# Single changes in a nanobody designed against a ribonuclease P protein

The target was the ribonuclease P protein component from Eubacteriales.

Target sequence: MAKTFSLKKANRLRKNRDFQIVYHRGRSQGSPLMALIARKSRYGYRVGFTCGKKVGNSVTRNRARRLMKENFRLMQGRIVGNWDMVFVGRAPIRDADFKAVGQSMEKLLLKAGIFK

Starting nanobody (VHH), numbered sequentially rather than by an antibody scheme: QVQLQESGGGLVQAGGSLRLSCVASGRTLSDFNMVWFRQAPGKERKFVAAIFLSDTVYAESVKGRFTISRDNAKNTVHLQMNSLKPEDTAVYYCHSDLFGDDDEYWGKGTQVTVSS

Here is the predicted structure of the unmutated complex.
Amino acid sequence: MAKTFSLKKANRLRKNRDFQIVYHRGRSQGSPLMALIARKSRYGYRVGFTCGKKVGNSVTRNRARRLMKENFRLMQGRIVGNWDMVFVGRAPIRDADFKAVGQSMEKLLLKAGIFK
Amino acid sequence: QVQLQESGGGLVQAGGSLRLSCVASGRTLSDFNMVWFRQAPGKERKFVAAIFLSDTVYAESVKGRFTISRDNAKNTVHLQMNSLKPEDTAVYYCHSDLFGDDDEYWGKGTQVTVSS
């Protein structure tokens, strides 16, 4: 637990163009609270967080993005390989707790071959 | 197109058990995300448990006490609720969505009341 878990700017997808490339060229995996779209990259990993329209208003969507970001931040040390990733919150994430979001995220990363 | 109907609610003493069912009609739900929510009087709706294919996710407050399962032959999802507490008192709603689709479906709810 002494290891830093900060999610650095270099590991974030920030521009809409980068999200669109992942959407169009990535492979999708689904889980109860979110989906993951991922593609191989050349250098390290980058991650983005977004929500489907059914998640709710801006406050609700920001909470969902924060829950996904905070869970990913704690898990990022388990990533194997170089990946661009987008997590998309599904409607049920609106009312989910921190650990439930983490369960869903971990399963996705395992299914996608990004963990182990 | 999809209709959901919950059943199995009722009044039970603390420490008791109930089994909720959600029967779907209109479409086979084998690849739908199936979700239980609950809402106590005057409170916001809260996530309880979800199942997508073989993956399950639970709210922290119910983990270890509740089990979600799916019976695809009967197009039914169950919520086995053990070790019930007064704080579990709520209307329980069945919800479904299809991965990658904007449509979602809700049941009308079933009342669970846990007396001390």
């Amino acid at each position: 637990m002494a290891k830093t878990f900060s999610l650095k700017k270099a590991n974030r997808l920030r521009k809409n163009r980068d999200f669109q490339i992942v959407y169009h060229r990535g492979r999708s995996q689904g889980s109860p609270l979110m989906a993951l779209i991922a593609r191989k990259s050349r250098y390290g990993y980058r991650v983005g967080f977004t929500c489907g329209k059914k998640v709710g208003n801006s406050v609700t969507r920001n909470r969902a993005r924060r829950l996904m970001k905070e869970n990913f931040r704690l898990m990022q040390g388990r990533i194997v390989g170089n990946w661009d990733m987008v997590f998309v919150g599904r409607a049920p994430i609106r009312d989910a707790d921190f650990k439930a979001v983490g369960q869903s995220m971990e399963k996705l990363l395992l299914k996608a071959g990004i963990f182990k | 197109q999809v209709q959901l109907q919950e059943s199995g609610g009722g009044l039970v003493q603390a420490g008791g058990s109930l089994r909720l069912s959600c029967v779907a009609s209109g479409r086979t739900l084998s690849d739908f995300n199936m979700v239980w929510f609950r809402q106590a009087p005057g409170k916001e709706r809260k996530f309880v448990a979800a199942i997508f294919l073989s993956d399950t996710v639970y709210a922290e407050s119910v983990k270890g006490r509740f089990t979600i399962s799916r019976d695809n032959a009967k197009n039914t999802v169950h919520l086995q609720m053990n070790s019930l507490k007064p704080e579990d008192t709520a209307v329980y709603y069945c919800h479904s969505d299809l991965f990658g689709d904007d449509d979602e479906y809700w049941g009308k709810g079933t009342q669970v009341t846990v007396s001390s």

All structures and binding outcomes described here were computed, and none was measured.

(1) After D97F, the binder was predicted to lose affinity relative to the starting design, the first incumbent. Its Asp97, in CDR3, had formed a salt bridge with Arg90 in a target loop. Phenylalanine offered bulk but no charge, and the mutant could not be placed reliably on the target, which suggested that the short acidic side chain helped to anchor CDR3.

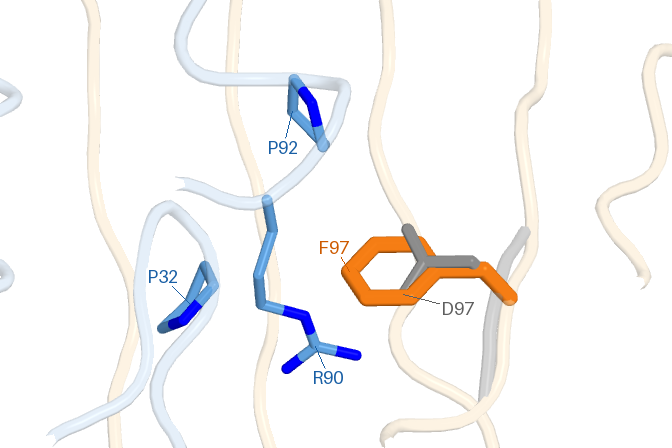
D97F laid onto the incumbent's pose, with the old side chain in gray, the new one in orange, and target Pro32, Arg90 and Pro92 in blue. In every panel, a dashed line is a polar contact in that particular model; the text counts only contacts that most of the models share.

(2) For V57A, the prediction was weaker binding than the incumbent's. Val57 in CDR2 had rested against the target's loop residues Pro32 and Leu33 and its helical residues Ala100, Gln103 and Ser104. No dependable complex emerged with alanine, which was probably too small to fill the space between loop and helix.

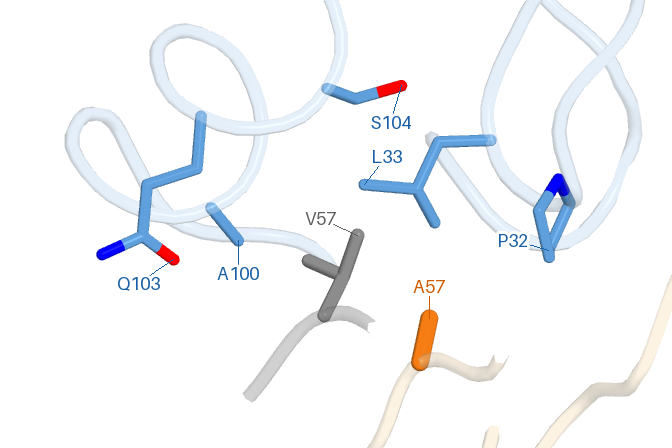
V57A beside target Pro32, Leu33, Ala100, Gln103 and Ser104.

(3) The computed affinity of the A59D mutant came out behind that of the incumbent. Ala59 in CDR2 had only grazed the target's Asp97. The mutant's position was uncertain, but placing one carboxylate near another could have turned a harmless approach into a repulsion.

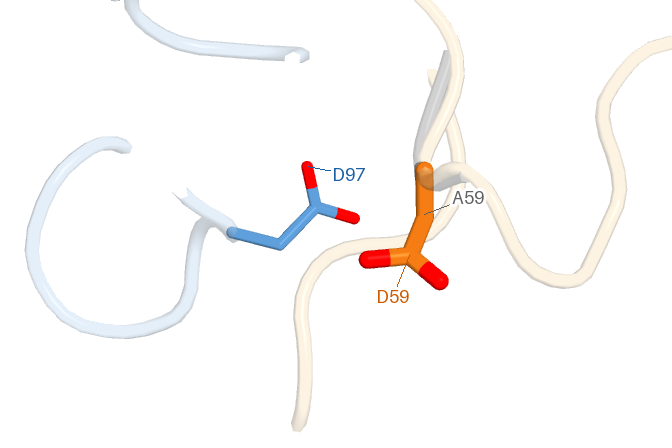
A59D laid onto the incumbent's pose, with target Asp97.

(4) N33L brought a predicted loss in affinity relative to the incumbent. Asn33 in CDR1 had hydrogen-bonded to the backbone of target Pro32 while lying against that residue and Arg90. Leucine, though similar in size, could not supply this bond, a likely reason why the mutant found no convincing fit.

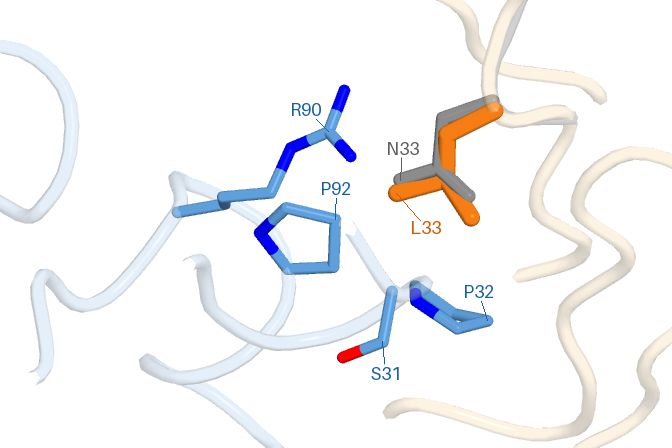
N33L superimposed on the incumbent's pose, with target Ser31, Pro32, Arg90 and Pro92.

(5) T56Y was predicted to bind less well than the incumbent. Thr56 in CDR2 had made only glancing contact with target Gln103 and Lys107, yet with tyrosine the binder had no well-defined placement. Such marginal contacts did not explain the loss.

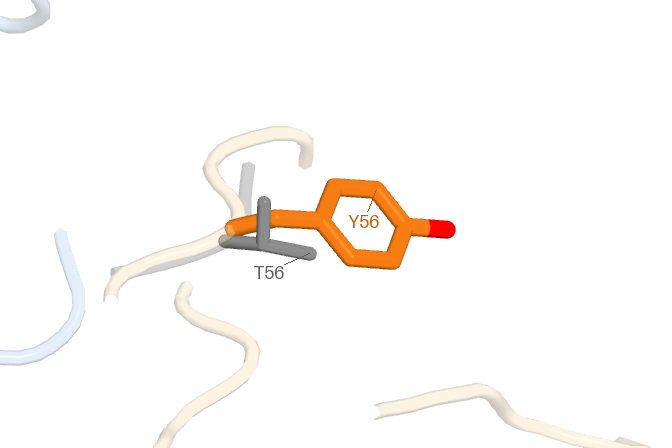
T56Y laid onto the incumbent's pose, with no target residue close enough to be drawn.

(6) Set against the incumbent, N33I fell behind in modelled affinity. Like leucine, isoleucine lacked the amide with which binder Asn33 could bond to the backbone of target Pro32, and the complex was again poorly defined. Hydrophobic surface appeared to be no substitute for that polar contact.

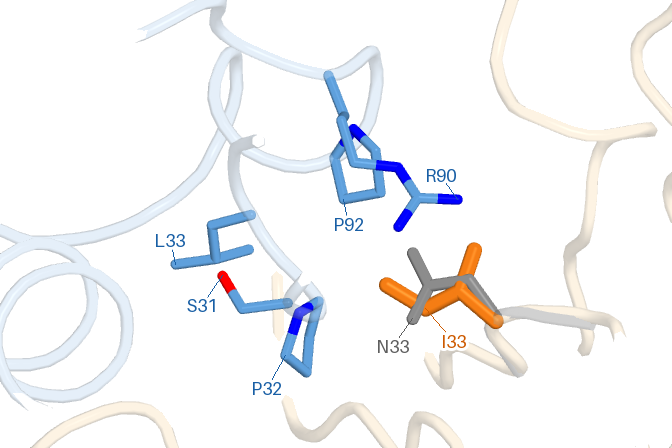
N33I overlaid on the incumbent's pose, with target Ser31, Pro32, Leu33, Arg90 and Pro92.

(7) After F52L, the binder was expected to have lower affinity than the incumbent. Phe52 in CDR2 had covered target Gly30, Ser31 and Pro32, where a strand ran into a loop. A flat ring plausibly suited the exposed backbone around the glycine better than branched leucine, which gave no reliable binding geometry.

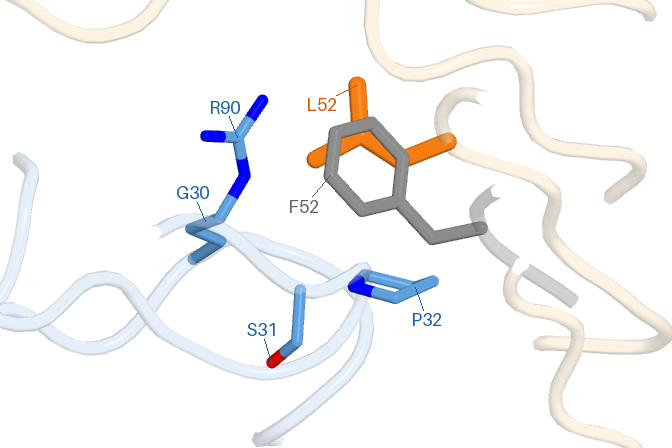
F52L beside target Gly30, Ser31, Pro32 and Arg90.

(8) For T56H, the computed verdict against the incumbent was worse. Histidine, like tyrosine, put a ring where the binder's threonine had just brushed target Gln103 and Lys107, and the mutant could not be positioned with confidence. The contacts again offered no clear cause.

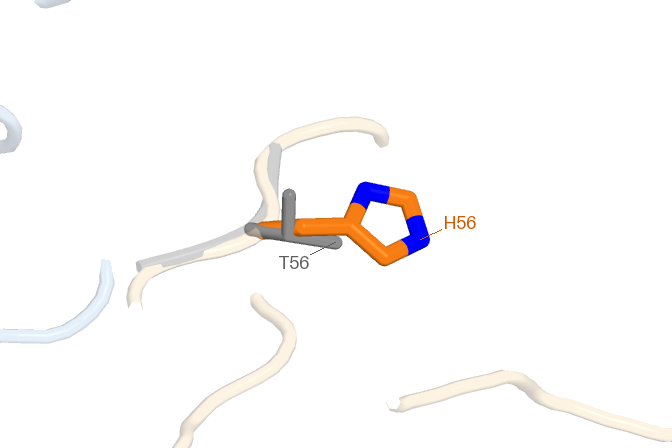
T56H superimposed on the incumbent's pose, with no target residue near enough to show.

(9) The predicted affinity of the N33E mutant trailed that of the incumbent. Glutamate might in principle have paired with nearby target Arg90, but no credible complex was obtained. Its carboxylate could not donate a hydrogen bond to the backbone of target Pro32, a deficiency shared with leucine and isoleucine that may account for all three losses.

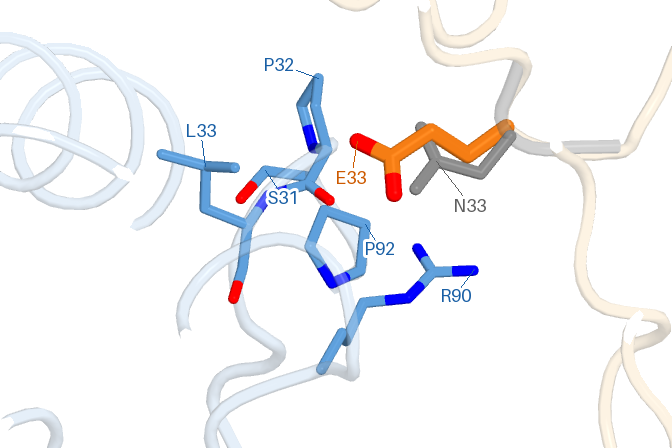
N33E laid onto the incumbent's pose, with target Ser31, Pro32, Leu33, Arg90 and Pro92.

(10) T56N lowered the modelled affinity relative to the incumbent. Even a small polar replacement left the binder's placement unresolved, although Thr56 had scarcely met target Gln103 and Lys107. Since tyrosine, histidine and asparagine all lost, the β-branched threonine may have supported the shape of CDR2, though the contacts could not establish this.

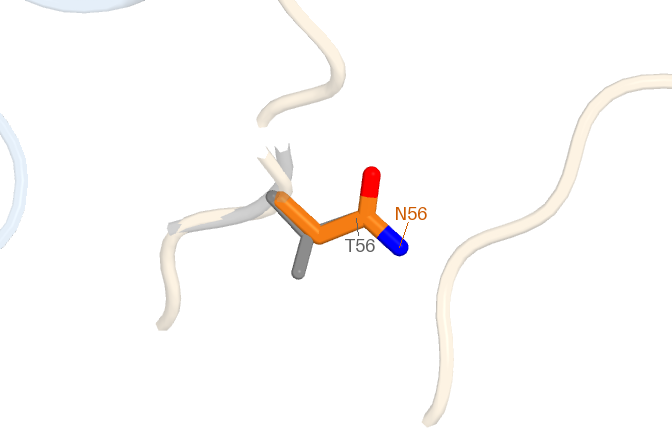
T56N overlaid on the incumbent's pose, with no target residue within drawing distance.

(11) For H95M, the prediction was better binding than the incumbent's. His95, at the base of CDR3, had hardly reached target Pro92, whereas methionine packed against it. The flexible, nonpolar side chain probably extended the hydrophobic cover that binder Val35 and Phe37 already gave this proline. H95M was carried forward as the new incumbent.

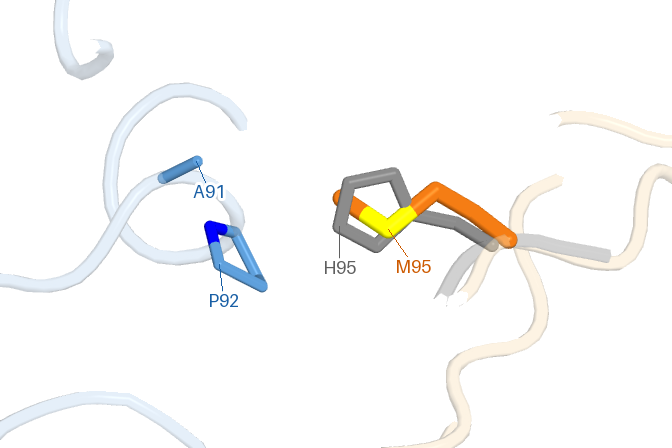
H95M beside target Ala91 and Pro92.

(12) The computed affinity of the F99D mutant came out far behind that of the new incumbent. Phe99 in CDR3 had lain against target Ala35, on a strand, and Arg90. Aspartate yielded no trustworthy complex despite a charge complementary to the arginine, suggesting that this position depended on nonpolar packing.

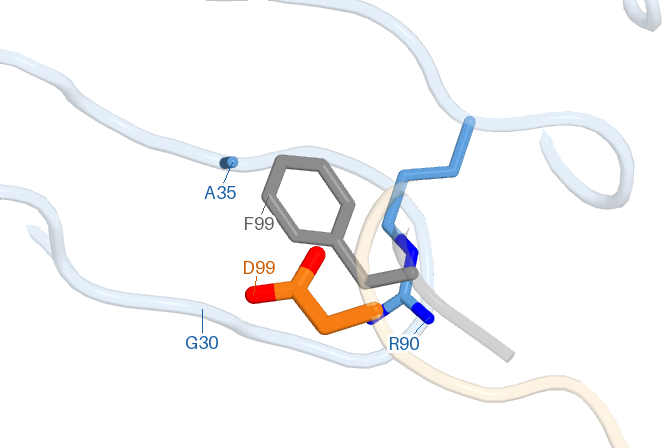
F99D beside target Gly30, Ala35 and Arg90.

(13) After V57M, the binder showed a large predicted loss in affinity. In the incumbent, Val57 sat among target Pro32, Ala100, Gln103, Ser104 and Lys107, but with methionine no clear arrangement emerged. As both a smaller and a longer side chain had lost, the site seemed to require the compact, branched shape of valine.

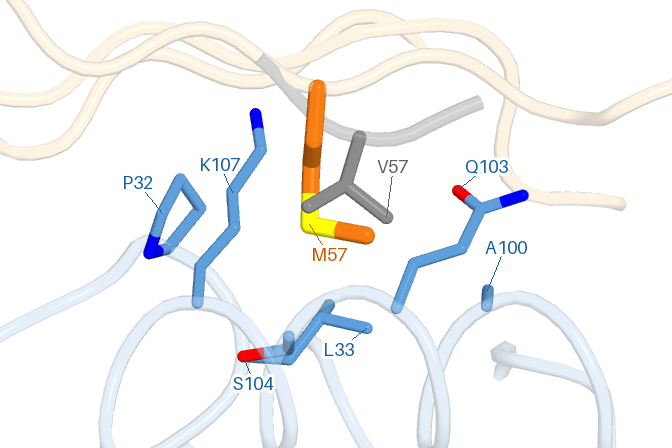
V57M among target Pro32, Leu33, Ala100, Gln103, Ser104 and Lys107.

(14) F99P was predicted to bind far worse than the incumbent. The change removed the binder ring that had leaned on target Ala35 and Arg90, and left the mutant's orientation in doubt. Proline probably lacked the reach for this surface, and its constrained backbone may also have distorted CDR3.

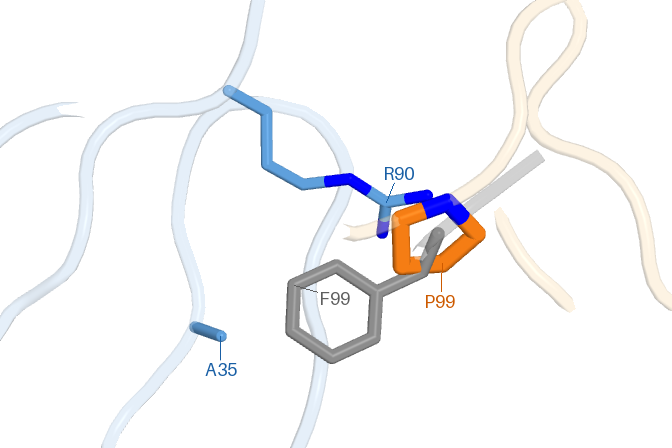
F99P laid onto the incumbent's pose, with target Ala35 and Arg90.

(15) The modelled affinity of the F99L mutant came out ahead of the incumbent's. Leucine kept the packing against target Ala35 and Arg90, so the position apparently needed nonpolar reach but not aromaticity. Elsewhere, binder Asp55 gained contact with target Pro32, while the backbone of binder Asp102 lost a hydrogen bond to target Lys54. This exchange did not clearly explain the gain. F99L joined H95M in the incumbent.

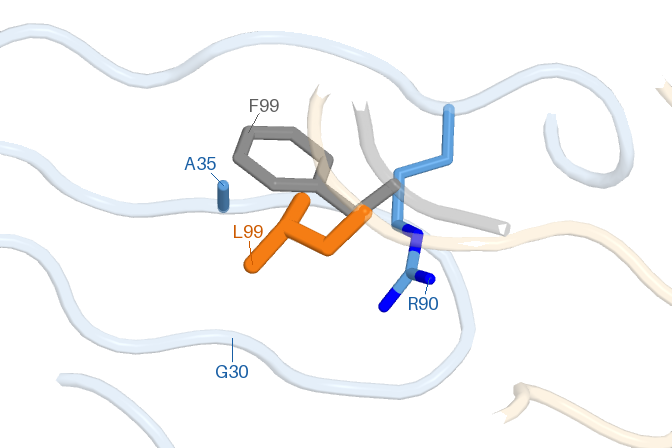
F99L beside target Gly30, Ala35 and Arg90.

(16) D103P produced a predicted gain in affinity over the incumbent. Neither aspartate nor proline at this CDR3 position made persistent contact with the target. However, the backbones of binder Gly100 and Asp102 now hydrogen-bonded to target Lys54, the latter restoring the bond lost with F99L. Proline may have acted indirectly, holding the loop in a shape that presented its backbone to the lysine. The change was retained alongside H95M/F99L.

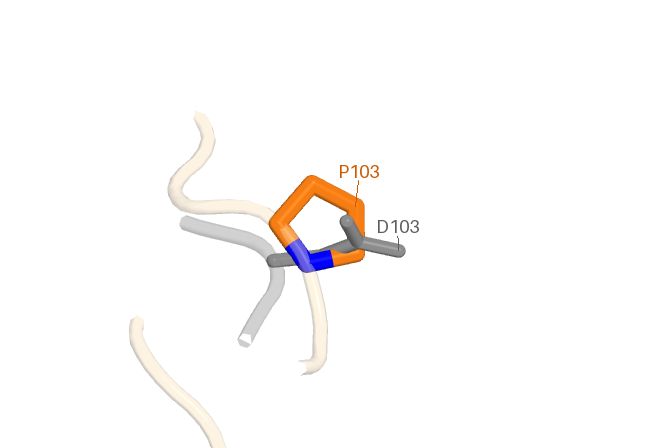
D103P, with no target residue close enough to be drawn.

(17) For D97E, the computed verdict against the incumbent was far worse. Binder Asp97 had formed salt bridges with target Lys54 and Arg90. Glutamate touched both and hydrogen-bonded to the backbone of target Ala91, but kept only the bridge to Lys54. The binder also shifted: its Phe37 moved from target Pro92 and Asp95 to Ala91 and Arg94, and its Phe47 exchanged target Leu33 for Pro92. The extra methylene appeared to push the interface out of register. Together with D97F, this suggested that both charge and length mattered.

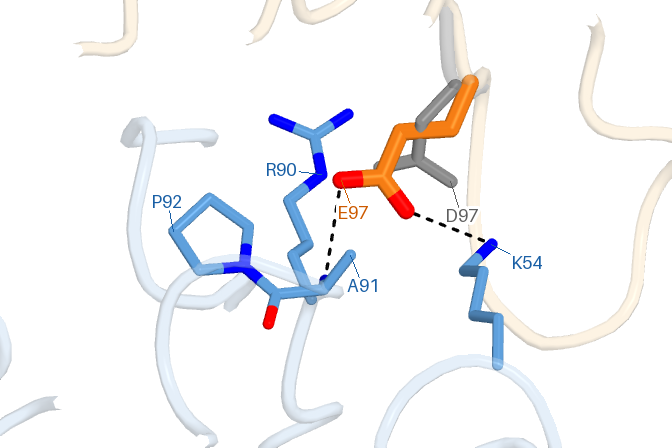
D97E with the incumbent laid onto the mutant's pose, showing target Lys54, Arg90, Ala91 and Pro92.

(18) Set against the incumbent, D55W fell far behind in predicted affinity. Asp55 in CDR2 had contacted target Pro32, Lys107 and Lys111, forming a salt bridge with the last. Tryptophan removed the countercharge to this basic stretch of helix and added considerable bulk, either of which could explain why no reliable complex was found.

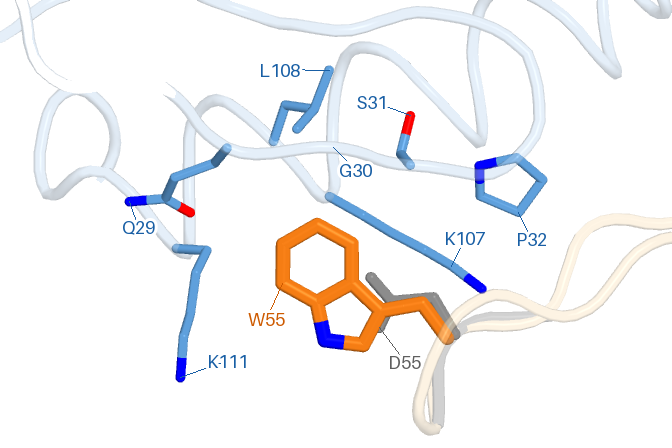
D55W among target residues including Gly30, Pro32, Lys107, Leu108 and Lys111.

(19) After L99D, the binder was expected to show a large loss in affinity relative to the incumbent. Its Leu99 had rested against target Arg90, and the aspartate mutant could not be placed securely. The result echoed F99D and supported the inference that a second acid near this arginine could not replace nonpolar contact.

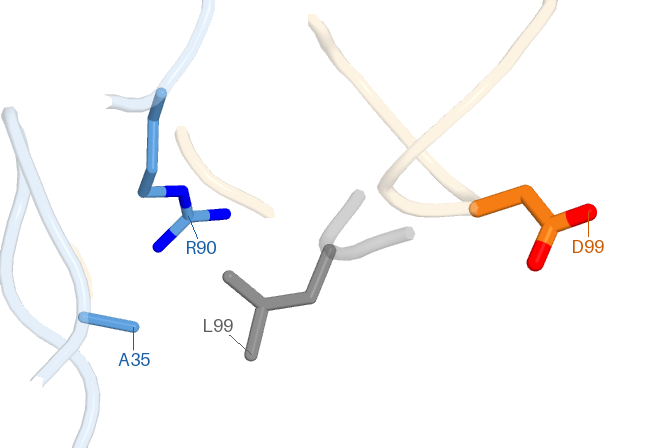
L99D superimposed on the incumbent's pose, with target Ala35 and Arg90.

The best design overall was H95M/F99L/D103P, with all three changes in CDR3. It was predicted to bind far better than the starting nanobody, and its interface was modelled with confidence.

Final sequence: QVQLQESGGGLVQAGGSLRLSCVASGRTLSDFNMVWFRQAPGKERKFVAAIFLSDTVYAESVKGRFTISRDNAKNTVHLQMNSLKPEDTAVYYCMSDLLGDDPEYWGKGTQVTVSS

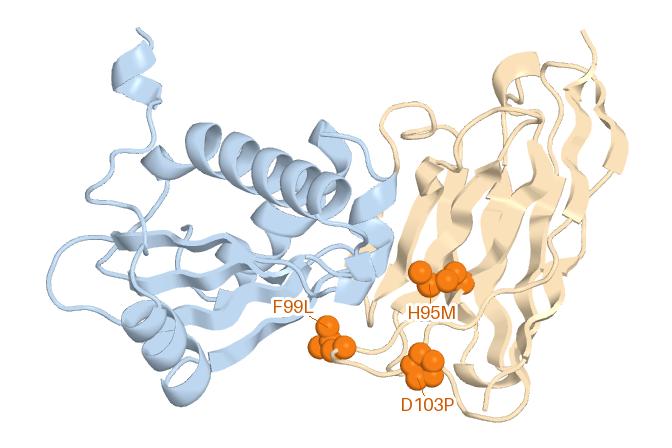
The final complex, with the target in pale blue, the binder in pale orange and the H95M/F99L/D103P side chains as orange spheres.

Taken together, the predictions favored a binder that fitted closely around two target prolines. At target Pro32 and its neighbors, they preferred a hydrogen-bonding amide at binder position 33, an aromatic ring at 52 and a compact valine at 57. At target Pro92, they preferred nonpolar cover, with binder Met95 joining Val35 and Phe37. The binder's framework also contributed through Arg45, which paired with target Asp95, and Phe47, which lay against target Leu33, Ala96 and Ala100, although no framework position was varied.

Around these patches, the predictions favored short acidic side chains facing the target's basic residues: binder Asp97 for Lys54 and Arg90, and binder Asp55 for Lys111. Binder position 99 did best with hydrophobic leucine against target Arg90, and position 103 with proline, probably through its effect on loop shape. The changes to avoid in the binder, on the same computed evidence, were hydrophobic or acidic residues at 33, leucine at 52, aromatic residues at 55 or 97, a longer acid at 97, a smaller or longer side chain at 57, aspartate at 59 or 99, and proline at 99. The predictions also favored keeping binder Thr56, despite its minimal contact with the target.